# Antibody Fv variants against a DUF7662 protein

The target is a DUF7662 domain-containing protein from Chloroflexota, possibly a single domain of it.

Target sequence: MMAGKYTPLENYLRDLPTTQREITLSFQQIEKILNSNLPSSAYEDRRWWDHEKEGNHVNGRSWTNAGWKIDEVNFKKEQVKLVRVG

Starting Fv: VH: QVQLQQWGAGLLKPSETLSLTCAVYGGSFSGYYWSWIRQPPGKGLEWIGEIIDNGSTTYNPSLKSRVTMSVDTSKNQFSLKVSSVTAADTAVYFCARVDYDTLNMDVWGKGTTVTVSS VL: QSVLTQPPSASGTPGQRVSISCSGSSSLLEGRAVWWYQQLPGTAPKLLIFIRRGEPSGVPDRFSGSKSGTSASLAISGLRSEDEADYYCAALESETGVMVFGTGTKVTVL

This is the structural model for those sequences.
């Protein structure tokens, strides 16, 4: 497991009970987990949440490495819904 | 300091294909979106689209059927093609760097004037 | 097609304050970031400021921005002759990643 800005989110998702199949997190909850701000792209651009493995896109590694994928992004509520892969 | 240099044919006839290239000097190609924007004479800016180093693109829906962008990462270059041009495609065309985290278009080429004859 | 509408022109005398509005759909502007680009005559545009949730970032001394609902505003305080340029707002369509530029405002210093 590589250290990085998004490692705390990866660990948080790994620690969720295996019976939990979905979770909705606010952008602010994610920032608390990270102890850091999300970039402006996260607040503005759905592609930031969908761009797994593009260049230096470590954010995709946090939830995909933990076995989760983005299901829905709600920019009005500043929330993201994740679901377990599989 | 990053610089963008752009080139391509400036005079076209109707139905021809516009082809422009932008080269990136003094900076990384990875970690950014690379965009084309155009400006018809006396008019405003129109976003055409953008591309990243793996070739993934997003296009303005009004132009999507006629636009193709490509990258050559070995040369740090990206290109724009617009097919079936008309007088409405006459414009100054700019390339620009877009910061992935902020979405700021923070470095721009100097522009290439493209004229489609009547 | 999404549109950001600006007045075609604005003017003032040196030292005055000039404001430029930018209006659009709620999907473009409500709770959303807005960018402002300055284009001096004969040059490429350059980023001036951006505003997210009413908070400007990268603030030049005399330029300020605000947002309310489906409207955004750029203000130029202490107007100078070098401010004579075209100004464009921009916003992102979040679901598609399409950048939308405003219709543009020519600022004239009288």

The site centres on the largely helical stretch from Pro39 to Trp48, with His57, Phe75 and Lys76 in nearby loops. Binder residues are prefixed H: (heavy) or L: (light) and numbered sequentially along each chain; target residues have no prefix.

All structures and outcomes here are computed, and none is measured. Each trial is compared with the baseline, the best design so far.

## Trial 1: H:E50W

H:Glu50, in CDR-H2, forms a salt bridge with Arg47. The predicted outcome of the swap is essentially no change, so the baseline stays. Tryptophan rests against Arg47, perhaps compensating for the charge pair, while L:Ser94 loses its backbone hydrogen bond with Arg46.

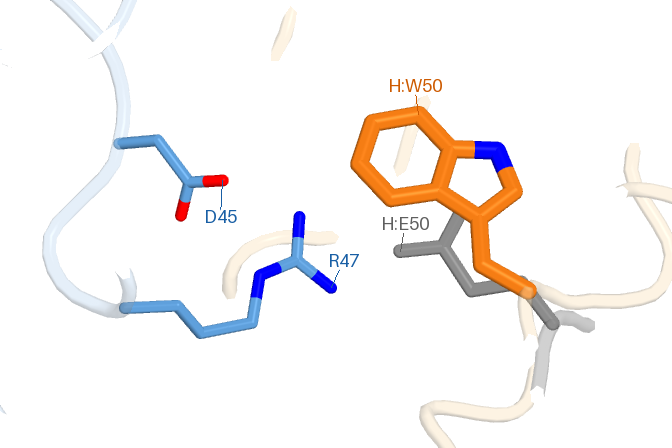
H:E50W beside Asp45 and Arg47, with the old side chain gray, the new one orange and target residues blue. In every panel, a dashed line is a polar contact in that particular model; some don't hold up in repeat predictions, and the text doesn't count them.

## Trial 2: H:T102H + L:G97Q

H:Thr102 in CDR-H3 grazes Ser40, and L:Gly97 in CDR-L3 grazes Asp45 and Arg47. The prediction for this pair: unfavorable. The variant cannot be placed reliably, so contacts do not explain the loss.

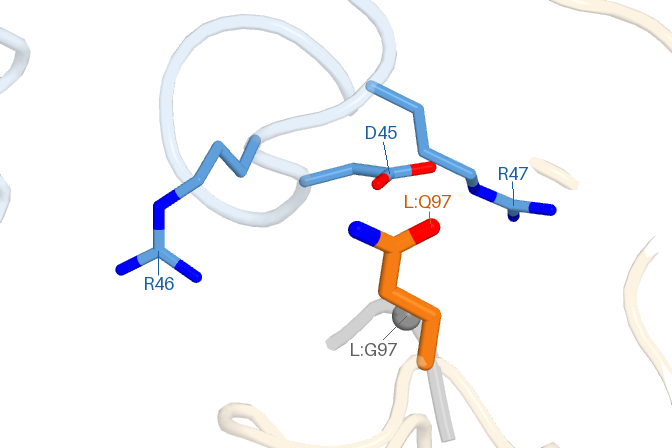
L:G97Q with Asp45, Arg46 and Arg47.

## Trial 3: H:T102D

Aspartate replaces the same threonine beside Ser40. This swap tends to worsen predicted binding. No dependable pose emerges, but even this lightly contacting position appears sensitive to its side chain.

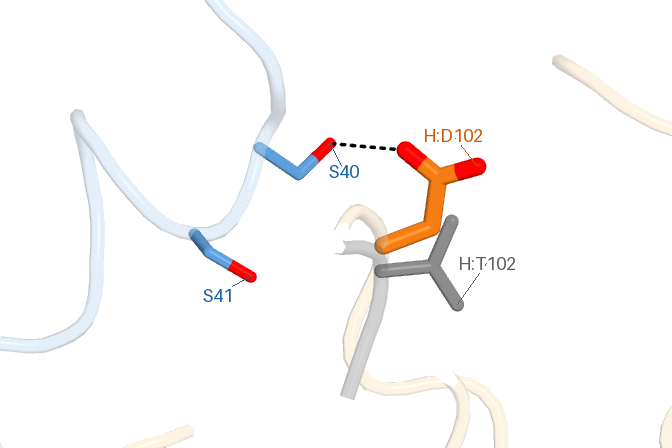
H:T102D beside Ser40 and Ser41.

## Trial 4: L:A33H + L:R53H

L:Ala33 in CDR-L1 touches Glu44 and hydrogen-bonds to it through its backbone; L:Arg53 in CDR-L2 skims Gln28 and Glu78. The computed outcome is a loss. The binding mode is uncertain; histidine may crowd Glu44, but neither swap is isolated.

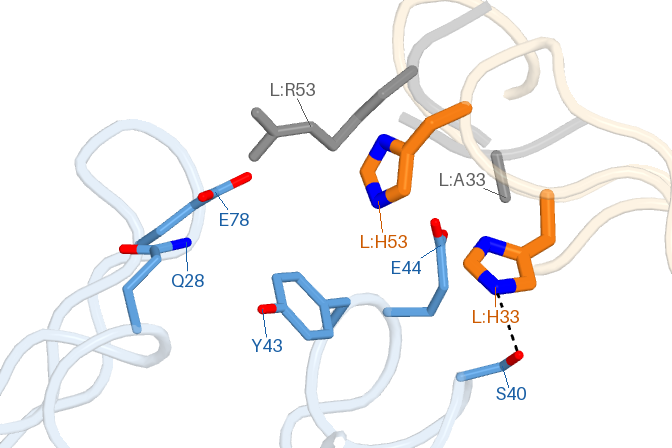
L:A33H + L:R53H with Gln28, Glu44 and Glu78.

## Trial 5: L:R53N

Only L:Arg53, at the fringe near Gln28 and Glu78, changes here. Expected effect on binding: about none, and the baseline stands. Asparagine makes no lasting contact, suggesting that the arginine contributes little in this design.

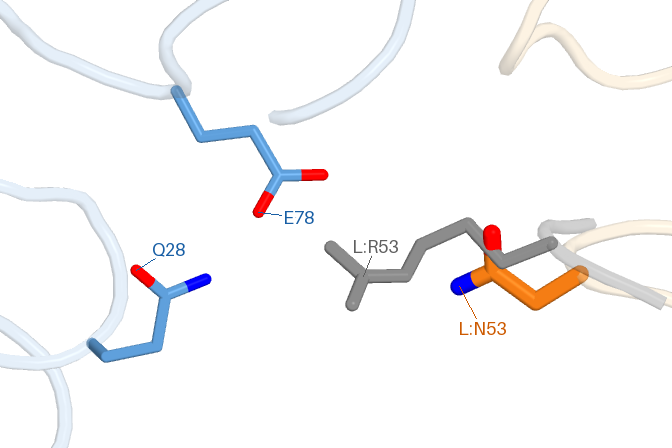
L:R53N with Gln28 and Glu78.

## Trial 6: H:T102A + L:S94Y

H:Thr102 borders Ser40, while L:Ser94 in CDR-L3 touches Phe75 and bonds backbone to backbone with Arg46. Together the swaps tend to worsen modelled binding. Tyrosine may be too bulky here, though no trustworthy pose supports that, and alanine could also contribute.

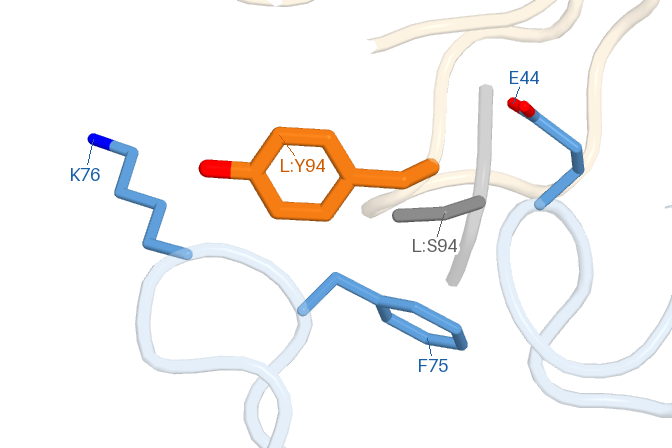
L:S94Y with Glu44, Phe75 and Lys76.

## Trial 7: H:E50Y

Tyrosine replaces the glutamate paired with Arg47. The predicted outcome is no real change, and glutamate stays. Like tryptophan, tyrosine lies against Arg47, so an aromatic face apparently can substitute for the salt bridge.

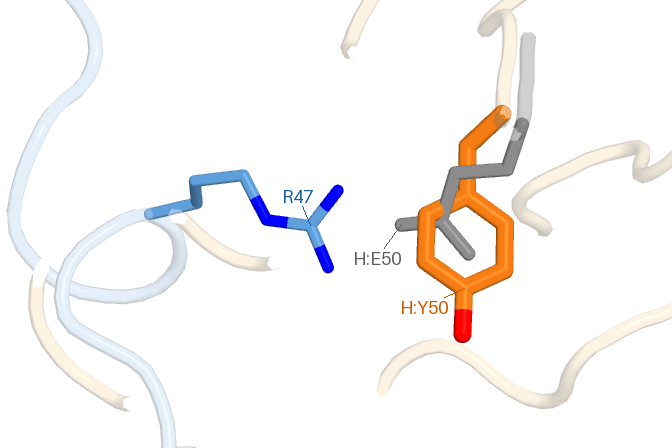
H:E50Y beside Arg47.

## Trial 8: L:L92T + L:G97N

In CDR-L3, L:Leu92 rests on Glu44 and Asp45, and L:Gly97 lightly touches Asp45 and Arg47. The computed verdict: unfavorable. The complex is too uncertain to interpret, although losing leucine's packing is one possible cause.

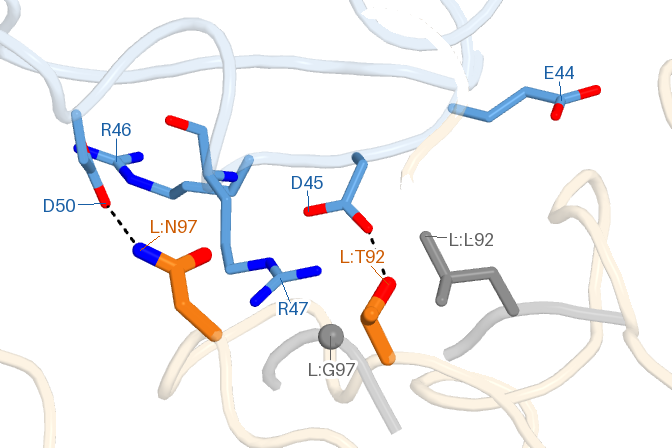
L:L92T + L:G97N with Glu44, Asp45, Arg46 and Arg47.

## Trial 9: L:R32Y + L:T96Y

L:Arg32 in CDR-L1 lies along Glu44, forms a salt bridge with it and hydrogen-bonds to the Tyr43 and Glu44 backbones. L:Thr96 in CDR-L3 brushes Arg47. This pair worsens predicted binding greatly. Without a reliable pose, the loss cannot be assigned to either tyrosine.

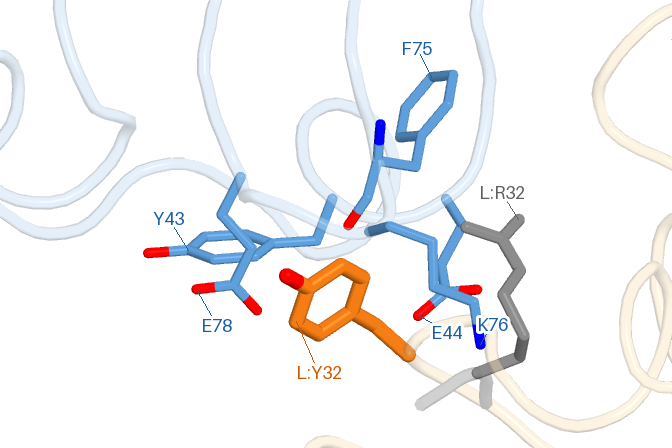
L:R32Y laid onto the earlier design's pose, near Tyr43, Glu44, Phe75 and Lys76.

## Trial 10: H:I52F

H:Ile52 in CDR-H2 sits against Glu54. The predicted outcome for target engagement is an improvement, and the swap enters the baseline. Phenylalanine touches both Glu54 and His57, so the gain plausibly comes from its ring reaching the histidine.

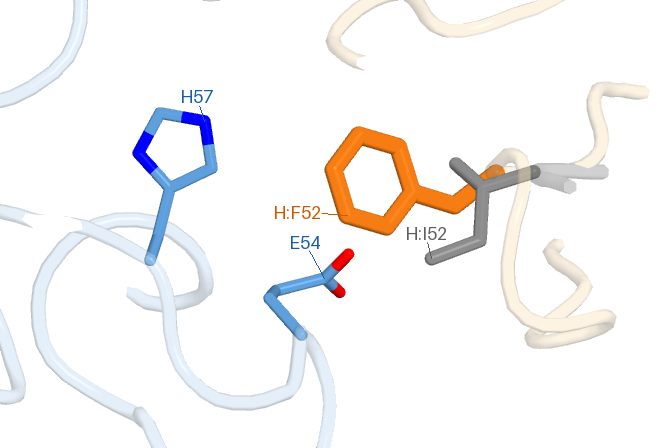
H:I52F with Glu54 and His57.

## Trial 11: L:G97S

L:Gly97 has only glancing contact with Asp45 and Arg47. The prediction for serine: favorable, and it is carried forward. It hydrogen-bonds to both and packs against Arg47, which loses its bond to H:Thr58. A small hydroxyl group seems well suited to these charged neighbours.

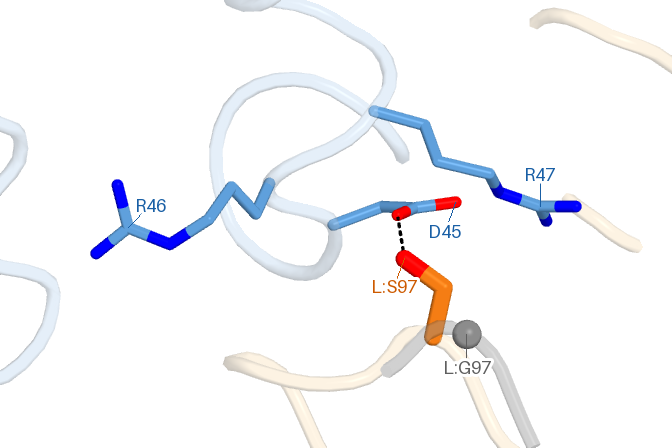
L:G97S with Asp45, Arg46 and Arg47.

## Trial 12: H:D101I + L:R53E

H:Asp101 in CDR-H3 touches Pro39 and makes backbone hydrogen bonds with Ser40 and Ser41. In this baseline, L:Arg53 meets Tyr43 and forms a salt bridge with Glu78. The swaps tend to worsen computed binding.

Isoleucine loses the Ser40 bond, L:Glu53 disengages, and L:Ser94 loses a bond to the Glu44 backbone. New links from H:Tyr100 to His57 and L:Arg52 to Glu44 apparently fail to compensate. Repulsion from Glu78 may contribute, but the swaps are not separated.

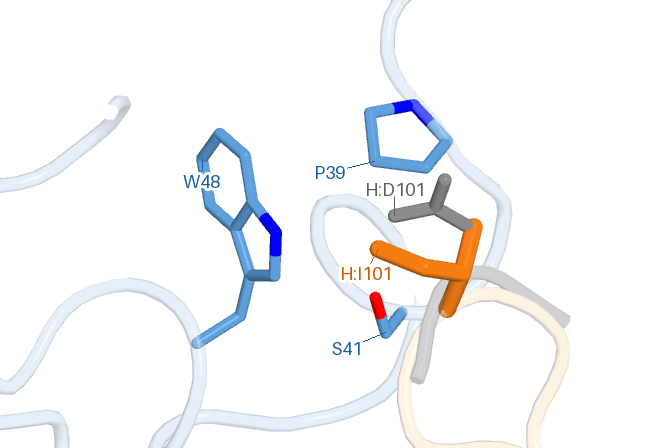
H:D101I with Pro39, Ser41 and Trp48.

## Trial 13: L:R32Y + L:M99R

L:Arg32 holds Glu44 and the Tyr43 backbone, while L:Met99 in CDR-L3 has no persistent contact. The modelled outcome is an improvement, and both swaps join the baseline.

Tyrosine spreads across Glu44, Phe75 and Lys76. L:Arg99 sits near the similarly charged Arg47, which loses its hydrogen bond to L:Ser97. Broader packing may outweigh these costs, though neither swap earns sole credit. The loss in trial 9 may therefore reflect L:T96Y or the earlier background.

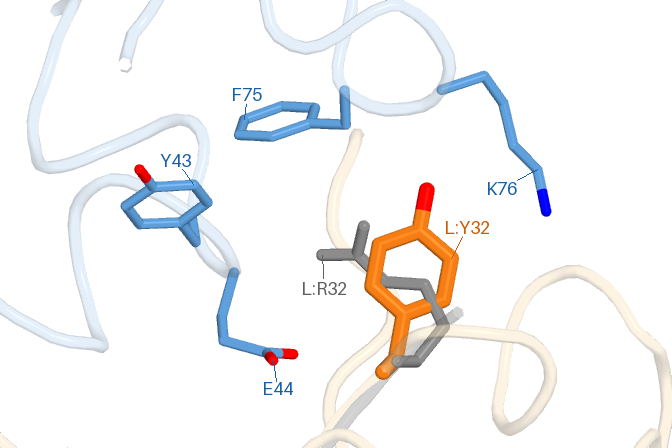
L:R32Y with Tyr43, Glu44, Phe75 and Lys76.

## Trial 14: H:F52L + L:R99D

H:Phe52 now leans on His57, and L:Arg99 lies near Arg47. The prediction for this pair: strongly unfavorable. Leucine contacts Glu54 instead of His57, and aspartate finds no stable partner despite complementing Arg47 in charge. Lost ring packing is a plausible factor, but either swap could be responsible.

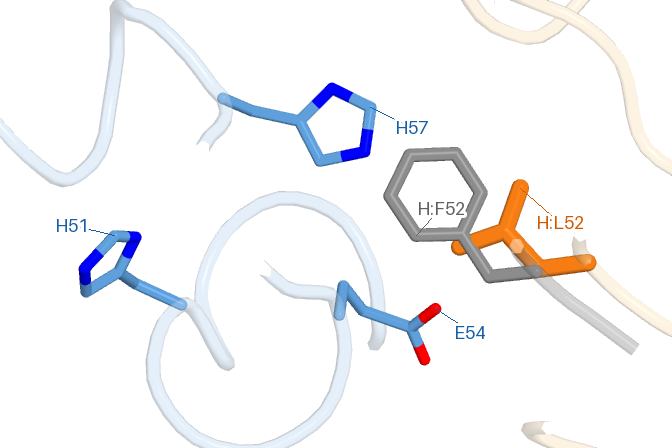
H:F52L with His51, Glu54 and His57.

## Trial 15: H:Y33R

H:Tyr33 in CDR-H1 lies against Arg47. Swapping it for arginine sharply worsens expected binding. The new residue forms a salt bridge with Asp45, while Arg47 trades its salt bridge with H:Glu50 for contacts with H:Phe52 and H:Ser56. H:Glu50 ends up near the acidic Asp45, H:Asp101 loses its Ser40 bond, and L:Tyr32 leaves Phe75. The tyrosine probably helps position Arg47.

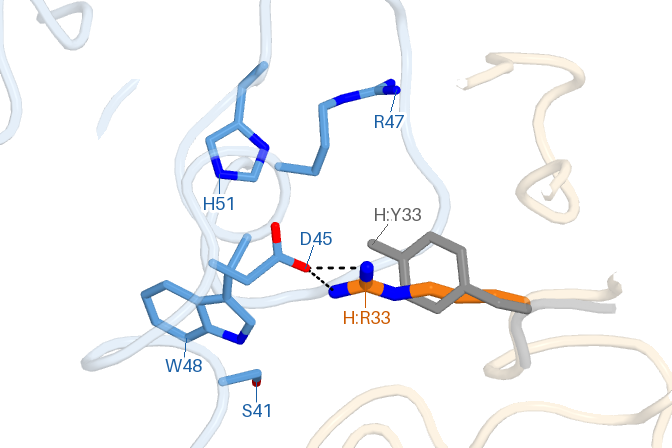
H:Y33R with Asp45, Arg47 and Trp48.

## Trial 16: H:Y100D

H:Tyr100 in CDR-H3 nestles against Trp48 and His57, hydrogen-bonds to Asn59, and bonds to Ser41 through its backbone. The predicted outcome is a loss. Aspartate retains only the backbone bond, presumably because it lacks the ring's reach and surface.

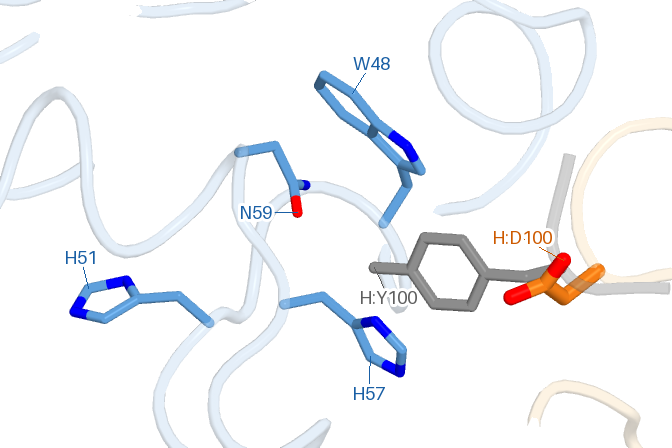
H:Y100D with Trp48, His57 and Asn59.

## Trial 17: H:Y33D

Aspartate replaces the tyrosine resting on Arg47. The computed effect: strongly unfavorable. It makes no consistent contact, and Arg47 moves from H:Glu50 and L:Arg99 toward H:Phe52 and H:Ser56. Since both charges fare badly here, the ring is probably what matters.

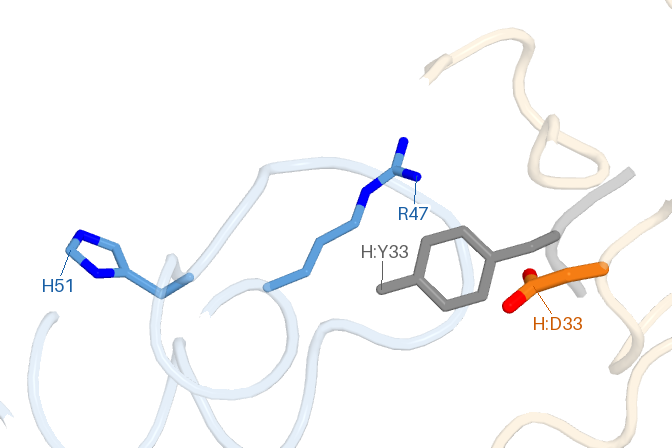
H:Y33D with Arg47 and His51.

## Trial 18: H:F52H + L:R53Y

H:Phe52 contacts His57, while L:Arg53 now only skims Glu78. The pair tends to worsen predicted binding. Histidine hydrogen-bonds to His57, tyrosine to Glu78, and L:Ser97 again to Arg47, but H:Tyr100 loses its Asn59 bond. Polar bonds compete with water and may not repay phenylalanine's packing, though neither swap is tested alone.

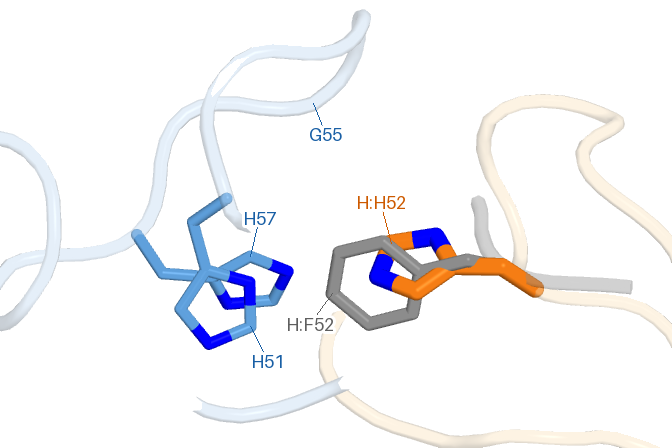
H:F52H with His51, Gly55 and His57.

## The best design and what the target wants

The best design comes from trial 13 and carries H:I52F + L:R32Y + L:G97S + L:M99R. It is predicted to bind far better than the start, with a confidently modelled interface.

Final Fv: VH: QVQLQQWGAGLLKPSETLSLTCAVYGGSFSGYYWSWIRQPPGKGLEWIGEIFDNGSTTYNPSLKSRVTMSVDTSKNQFSLKVSSVTAADTAVYFCARVDYDTLNMDVWGKGTTVTVSS VL: QSVLTQPPSASGTPGQRVSISCSGSSSLLEGYAVWWYQQLPGTAPKLLIFIRRGEPSGVPDRFSGSKSGTSASLAISGLRSEDEADYYCAALESETSVRVFGTGTKVTVL

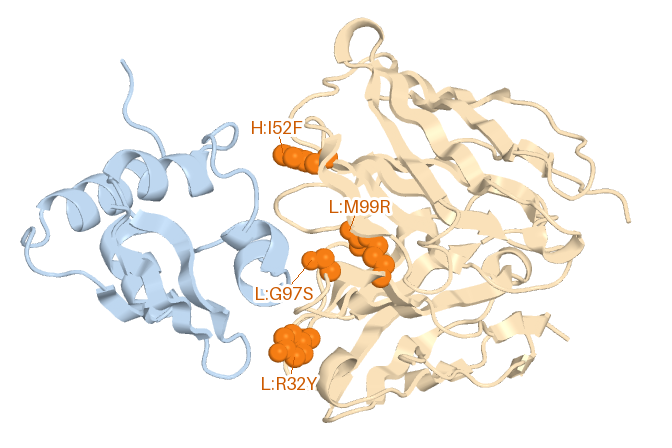
The final complex, with the target pale blue, the binder pale orange and side chains that differ from the start as orange spheres.

The predictions favor aromatic packing on this polar site: H:Tyr33 against Arg47, H:Phe52 against His57, and H:Tyr100 against Trp48 and His57. They also favor a small hydrogen-bonding residue, L:Ser97, beside Asp45. L:Tyr32 across Glu44, Phe75 and Lys76 is supported only together with L:Arg99. In the starting background, H:Glu50 can give way to an aromatic residue.

H:Asp101, L:Ala33 and L:Ser94 supply backbone bonds, H:Leu103 and L:Leu92 add packing, and L:Glu95 pairs with Arg46, although none is tested alone.

The predictions argue most clearly against a charge in place of H:Tyr33, and against aspartate in place of H:Tyr100 or H:Thr102. Paired swaps also caution against replacing H:Phe52 or adding bulk at L:Ala33, L:Ser94 and L:Thr96.